Student: The target is a DUF3775 domain-containing protein.

Target sequence: MNRQQALQQIIAFGEQRDTAVSALAKFGWDPSFEVISVDSQALILVLTKYLSGVIDADDLELWANFIECRDELEYSDIEGYIYALADPELMGGISLANIEKMLTVLC

Starting binder: RRHRLSKRAERIRERALRKLREEVGDNPHDALRIFLRYKARIAPQLADPGDFRAVRRELLRAAFDILAAA

The two are predicted to dock like this:
Amino acid sequence: MNRQQALQQIIAFGEQRDTAVSALAKFGWDPSFEVISVDSQALILVLTKYLSGVIDADDLELWANFIECRDELEYSDIEGYIYALADPELMGGISLANIEKMLTVLC
Amino acid sequence: RRHRLSKRAERIRERALRKLREEVGDNPHDALRIFLRYKARIAPQLADPGDFRAVRRELLRAAFDILAAA
């Protein structure tokens, strides 16, 4: 698994997400030269995974913090959602109700 | 890209990194969940958003470095 493949797995919270985290850790923290866009489709996917119980609130918070901390990930289209999920205390925590409201707005 | 921390933020960063490395060293498979706890602890201590983002980035990097070694 190369660096770009690992980033895509993390962004999608895919089946190989845990393997991708380990792979990315071994590549080191250095940013890639290519920018990867994280858009509303990626956001809708992970919010749906949360609502269905595939991932938990900590997974969503980690996902948002990871995206905000990586210079090669561009997320301007979903910036407000990333900030809210990365510091969920400001929105009263990540809950089914709060995530359902987000999806209603996005869809 | 590069953010210069205030001296207070540097002390907070140093203390948080030390404690995170100690706790993750005992439980390396929990590194990312431990990162979330330390992020939450430093958030109210760092009023400047740039200081918070810089320290949070370093905590996440430290957690990844420990995962890489595990």

Tutor: All structures and outcomes here are computed, not measured.

Student: The first candidate is p.Ala68Phe, where the binder's alanine rests on target Ala25 and Lys26. How does it compare with the start?

Tutor: It is predicted to bind far worse. No reliable pose emerges; the ring may be too large here.

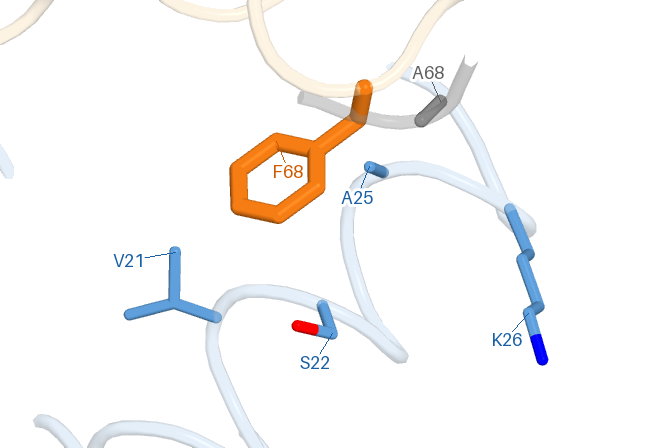
The change p.Ala68Phe near target Ala25 and Lys26, with the old side chain gray, the new orange and target residues blue. Each close-up shows one of several predicted models, with close polar atoms joined by dashes; only those that persist from model to model count as bonds in the text.

Student: Binder Arg56 hydrogen-bonds to target Asn65, touches Cys69 and salt-bridges Glu68. Would p.Arg56Trp with p.Ala68Ile bind any differently?

Tutor: Yes, far more weakly in the prediction. Its placement is uncertain, and either lost charge pairing or added bulk could be responsible.

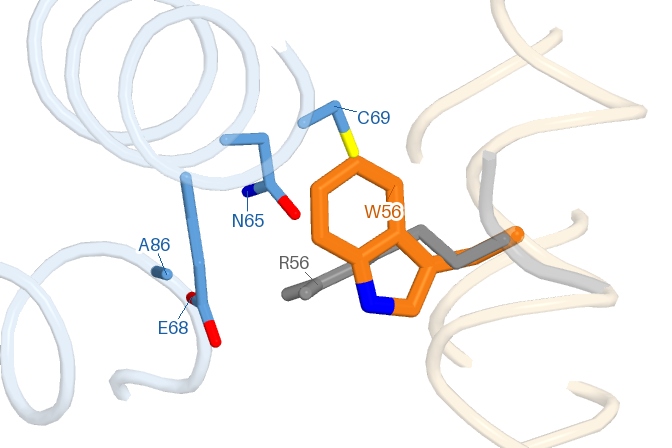
The change p.Arg56Trp, overlaid on the earlier pose, near target Asn65 and Glu68.

Student: Binder Ala43 has no steady partner, while Arg57 contacts target Cys69 and Asp71. Do p.Ala43Arg and p.Arg57Lys tighten or loosen binding?

Tutor: They tighten it, as modelled, and both enter the running best. Arg43 salt-bridges target Asp87 and Glu89; Lys57 keeps both partners but loses a hydrogen bond to Cys69's backbone. The added charge pairing plausibly helps, though neither change is isolated.

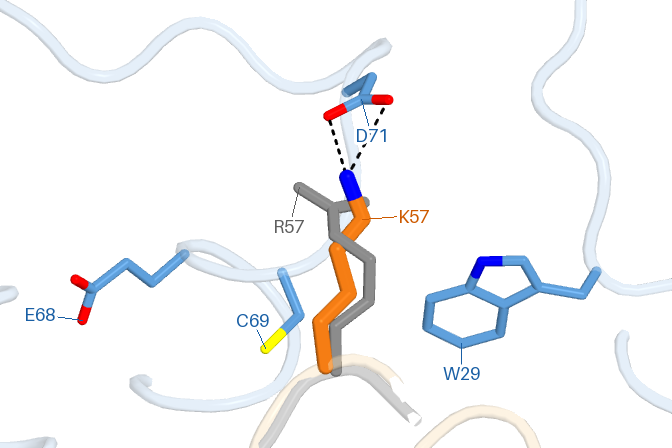
The change p.Arg57Lys near target Cys69 and Asp71.

Student: Binder Asp65 only grazes target Trp29. How does p.Asp65Glu compare when combined with p.Arg56Gln, at the bridge to target Glu68?

Tutor: Predicted binding is far worse. Gln56 hydrogen-bonds to target Asn65 and Glu68, while Glu65 finds no steady partner. Neutral hydrogen bonds may not replace the salt bridge.

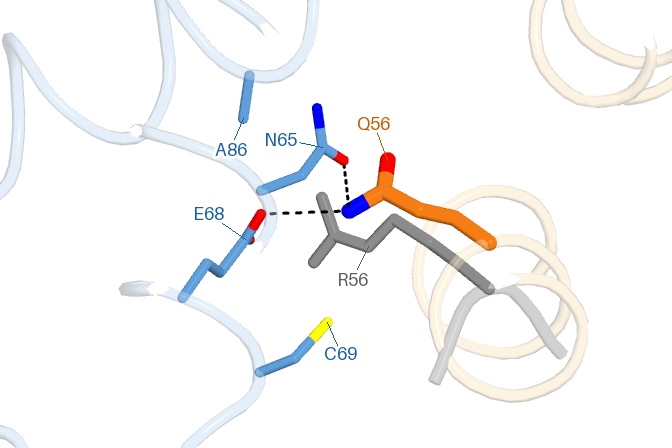
The change p.Arg56Gln near target Asn65 and Glu68.

Student: Binder Leu67 lies against target Ala25. Would p.Leu67Phe alter binding?

Tutor: Yes, it is expected to be much weaker. The ring meets target Ser22 instead, and distant contacts rearrange, suggesting that a rigid aromatic shifts how the binder sits.

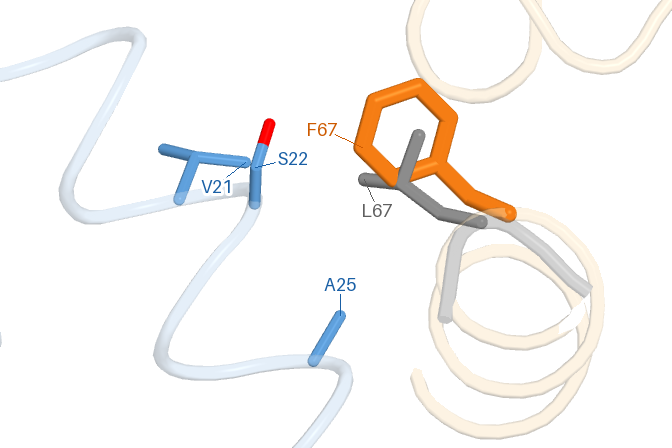
The change p.Leu67Phe near target Ser22 and Ala25.

Student: Binder Arg43 pairs with target Asp87 and Glu89, and Ala68 touches target Ala25. With p.Arg43His and p.Ala68Glu, is binding tightened or loosened?

Tutor: Greatly loosened, by the prediction. His43 hydrogen-bonds to Glu89 without either salt bridge, and the new glutamate stays on Ala25. Both changes make the binder less positive, which may suit this acidic target poorly.

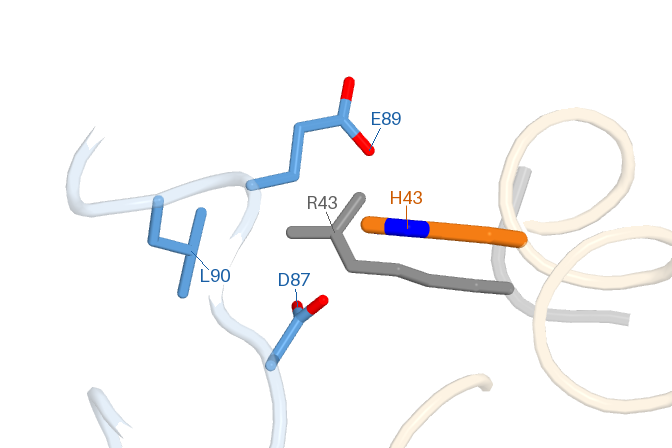
The change p.Arg43His near target Asp87 and Glu89.

Student: Binder Arg33 salt-bridges target Asp58, and Leu36 nestles against target Asp58, Glu61 and Leu62. How do p.Arg33Ala and p.Leu36Tyr fare together?

Tutor: Computed binding is far worse, with no dependable pose. Losing a charge or crowding the leucine's site could explain it.

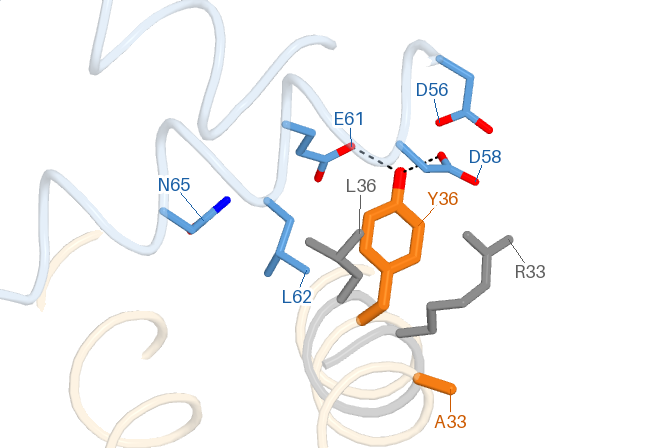
The changes p.Leu36Tyr and p.Arg33Ala near target Asp58, Glu61 and Leu62.

Student: Binder Lys39 salt-bridges target Glu61, touches Asn65 and hydrogen-bonds to Ala86's backbone. Would p.Lys39Trp with p.Leu36Asn make a difference?

Tutor: Yes, much weaker binding is predicted, and the binder cannot be placed with confidence. Asparagine probably sacrifices nonpolar packing, while tryptophan swaps charge for bulk.

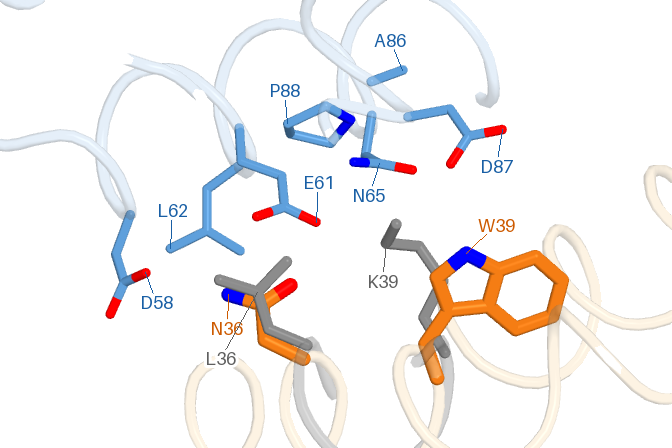
The changes p.Lys39Trp and p.Leu36Asn, overlaid on the earlier pose, near target Glu61, Leu62 and Asn65.

Student: Does p.Lys39Trp tighten or loosen binding alongside p.Lys57Phe, which replaces the lysine contacting target Cys69 and Asp71?

Tutor: The pair loosens modelled binding sharply. Trp39 merely brushes target Asn65, and Phe57 moves onto target Trp29. The rings seem poor compensation for the lysines' contacts.

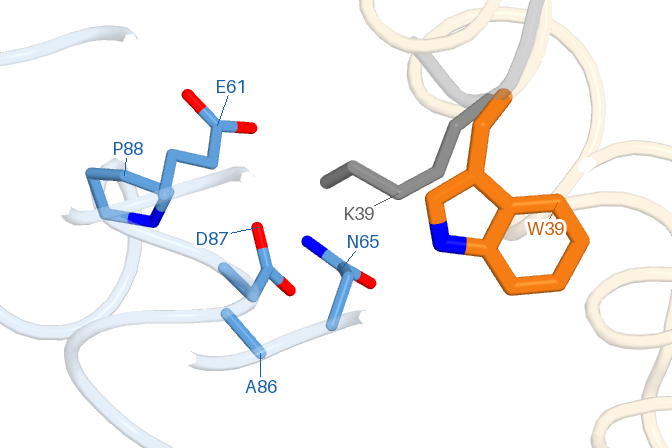
The change p.Lys39Trp near target Glu61, Asn65 and Ala86.

Student: Binder Ala40 makes no lasting contact. Following p.Ala40Arg, how does the candidate compare?

Tutor: It is predicted to bind better and becomes the running best. Arg40 salt-bridges target Asp58 and Glu61. This change stands alone, and likely works because a long, positive side chain reaches acids that alanine cannot.

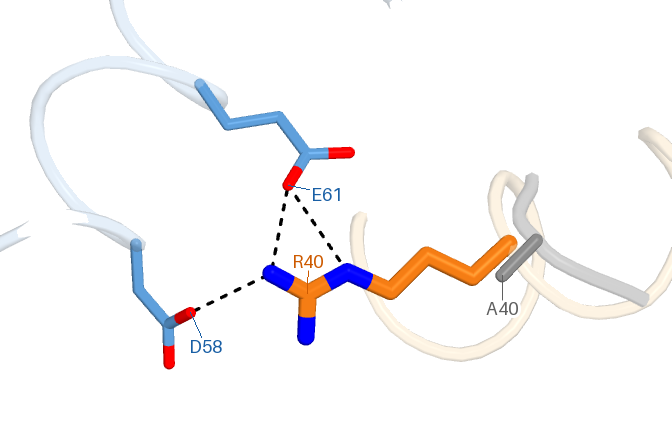
The change p.Ala40Arg near target Asp58 and Glu61.

Student: Binder Ala68 now touches target Ala25, and its backbone hydrogen-bonds to Lys26. Would p.Ala68Phe affect binding in this setting?

Tutor: Yes, predicted binding is far weaker. Phe68 contacts both residues, but binder Arg56 loses packing against target Glu68 and Cys69. The bulk may displace the binder's third helix.

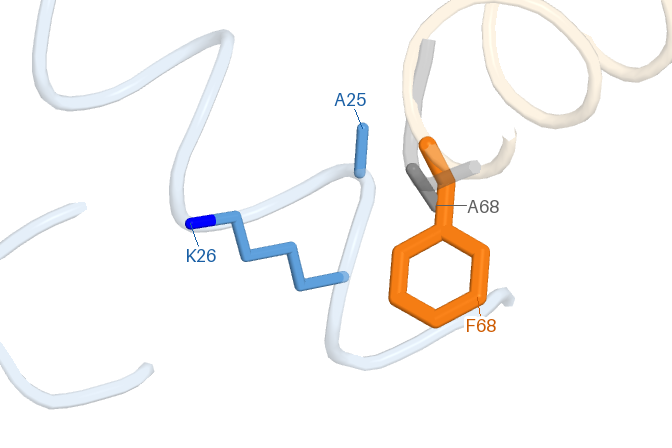
The change p.Ala68Phe near target Ala25 and Lys26.

Student: Binder Leu36 still meets target Asp58, Glu61 and Leu62, and Arg56 meets target Asn65, Glu68 and Cys69. With p.Leu36Phe and p.Arg56Tyr, is binding tighter or looser?

Tutor: Much looser, as computed. Phe36 keeps the leucine's partners, while Tyr56 touches and hydrogen-bonds to Glu68 without a salt bridge. Binder Lys57 also loses target Asp71, so weakened charge pairing is a plausible cause.

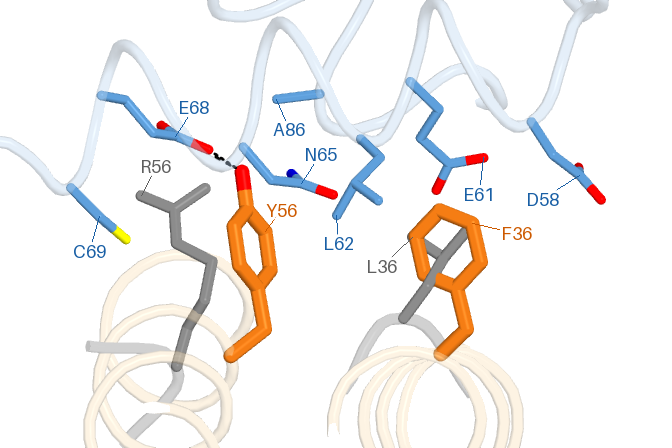
The changes p.Leu36Phe and p.Arg56Tyr near target Leu62 and Glu68.

Student: Binder Phe64 sits among target Leu24, Ala25, Trp29 and Phe66, while Ile42 has no regular partner. How does p.Ile42Val with p.Phe64Ile compare?

Tutor: It is expected to bind comparably, so the running best stays. Val42 remains unengaged, and Ile64 touches target Val21, Ala25 and Trp29. This nonpolar patch apparently does not require a ring.

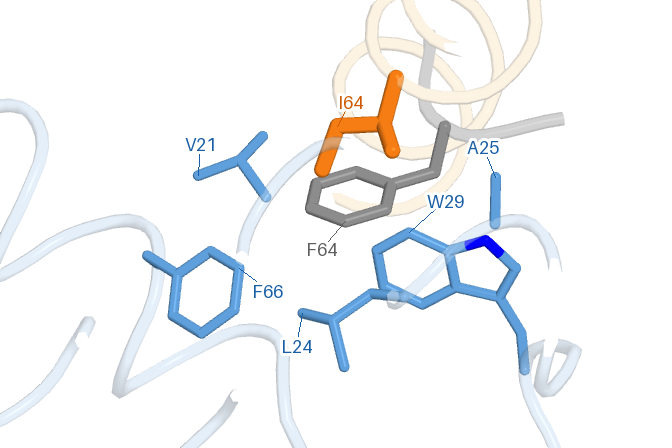
The change p.Phe64Ile near target Val21, Ala25 and Trp29.

Student: Binder Arg43 bridges to target Asp87, and Leu67 covers target Val21 and Ala25. Would p.Arg43Tyr with p.Leu67Met bind differently?

Tutor: No, essentially no differently in the prediction, and neither is kept. Tyr43 leans on Asp87, and flexible Met67 on Val21. Binder Lys39 gains a bridge to Asp87, perhaps replacing the arginine's.

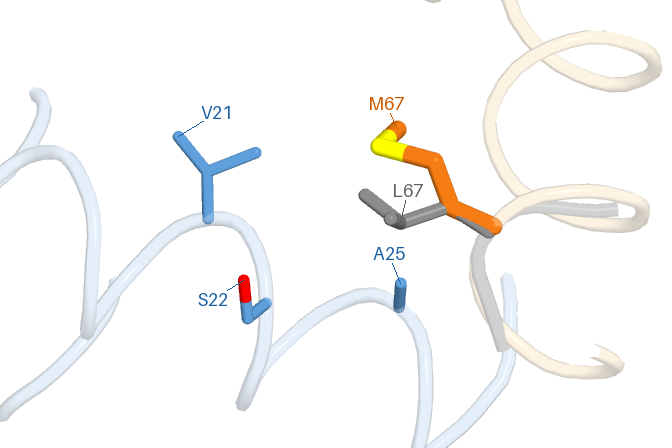
The change p.Leu67Met near target Val21 and Ala25.

Student: Binder Lys57 touches target Trp29, Cys69 and Asp71. Does p.Lys57Arg, with p.Phe64Glu in that nonpolar patch, tighten or loosen binding?

Tutor: It loosens predicted binding. Arg57 retains Cys69 and Asp71, but Glu64 only skims target Ala25, Phe66 and Arg70. A charge on nonpolar surface is the likelier problem, though the changes come together.

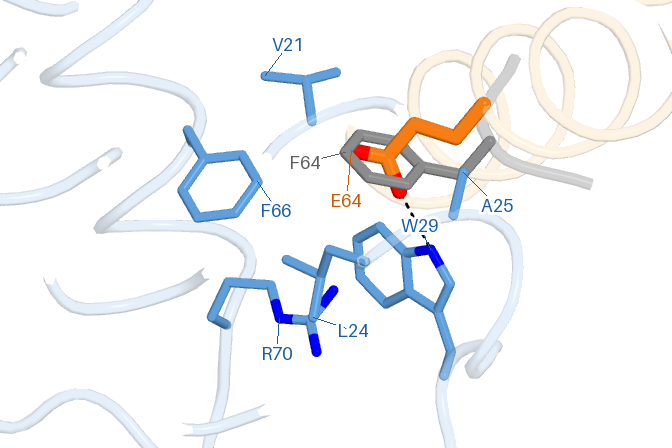
The change p.Phe64Glu near target Ala25, Phe66 and Arg70.

Student: Binder Gly50 has no stable target contact. How does p.Gly50Arg compare?

Tutor: Modelled binding is similar, and glycine stays. The arginine finds no partner either, suggesting that positive charge needs an acid within reach.

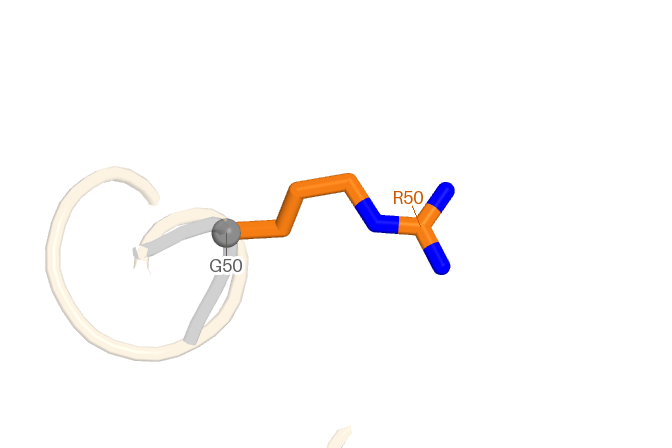
The change p.Gly50Arg, with no target residue close enough to draw.

Student: Would p.Leu36Met and p.Lys39Leu, replacing two neighbours of target Glu61, alter binding?

Tutor: Not appreciably, by the prediction, so neither carries forward. Met36 touches target Glu61 and Leu62, and Leu39 touches target Asn65. The lysine's salt bridge seems dispensable here, possibly because binder Arg40 also pairs with Glu61.

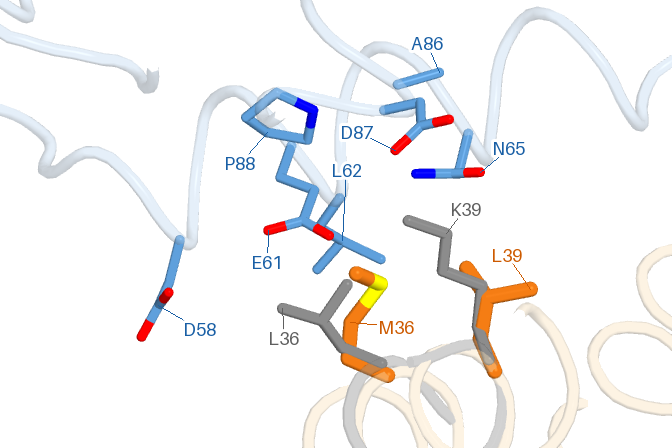
The changes p.Leu36Met and p.Lys39Leu near target Glu61, Leu62 and Asn65.

Student: Binder Leu32 contacts target Val21 and Leu62. With p.Leu32Val, is binding tightened or loosened?

Tutor: Seemingly neither, as computed, and leucine remains. The shorter valine keeps only Leu62, so the Val21 contact probably contributes little.

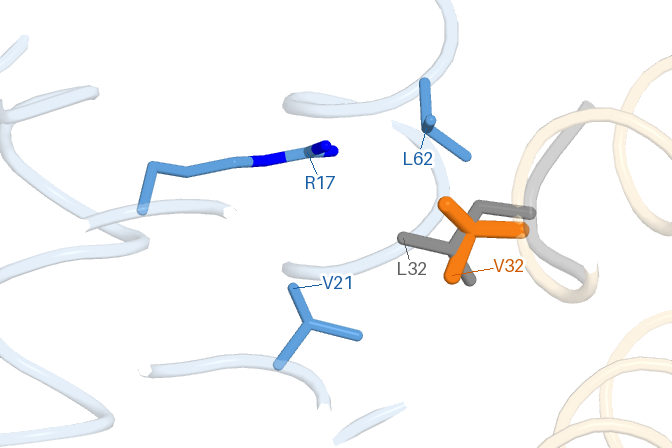
The change p.Leu32Val near target Val21 and Leu62.

Student: Which candidate is best overall?

Tutor: The one carrying p.Ala40Arg, p.Ala43Arg and p.Arg57Lys. It is predicted to bind far better than the start, with a confidently modelled interface.

Its sequence: RRHRLSKRAERIRERALRKLREEVGDNPHDALRIFLRYKRRIRPQLADPGDFRAVRKELLRAAFDILAAA

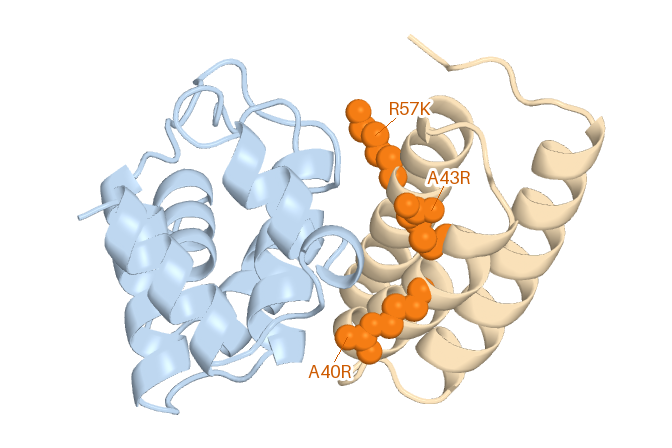
The final complex, target pale blue and binder pale orange, with side chains differing from the start as orange spheres.

Student: What does this target want from a binder?

Tutor: The predictions favor nonpolar packing bordered by well-placed positive charges. On the binder's second helix, Leu32, Phe35 and Leu36 gather around target Leu62. On the third, Leu60, Phe64 and Leu67 cover the patch including target Val21, Ala25, Trp29 and Phe66. Aliphatic replacements appear tolerable at binder positions 32, 36, 39, 64 and 67.

For charge pairing, they favor binder Arg40 facing target Asp58 and Glu61, Arg43 facing Asp87, Arg56 facing Glu68, and Lys57 facing Asp71. Every candidate replacing Arg56 fares far worse, though each carries another change too.

They also favor keeping binder position 68 small and avoiding phenylalanine at 67. Less certainly, since the evidence comes from paired changes, they argue against aromatics at 36 or 39 and an acid at 64.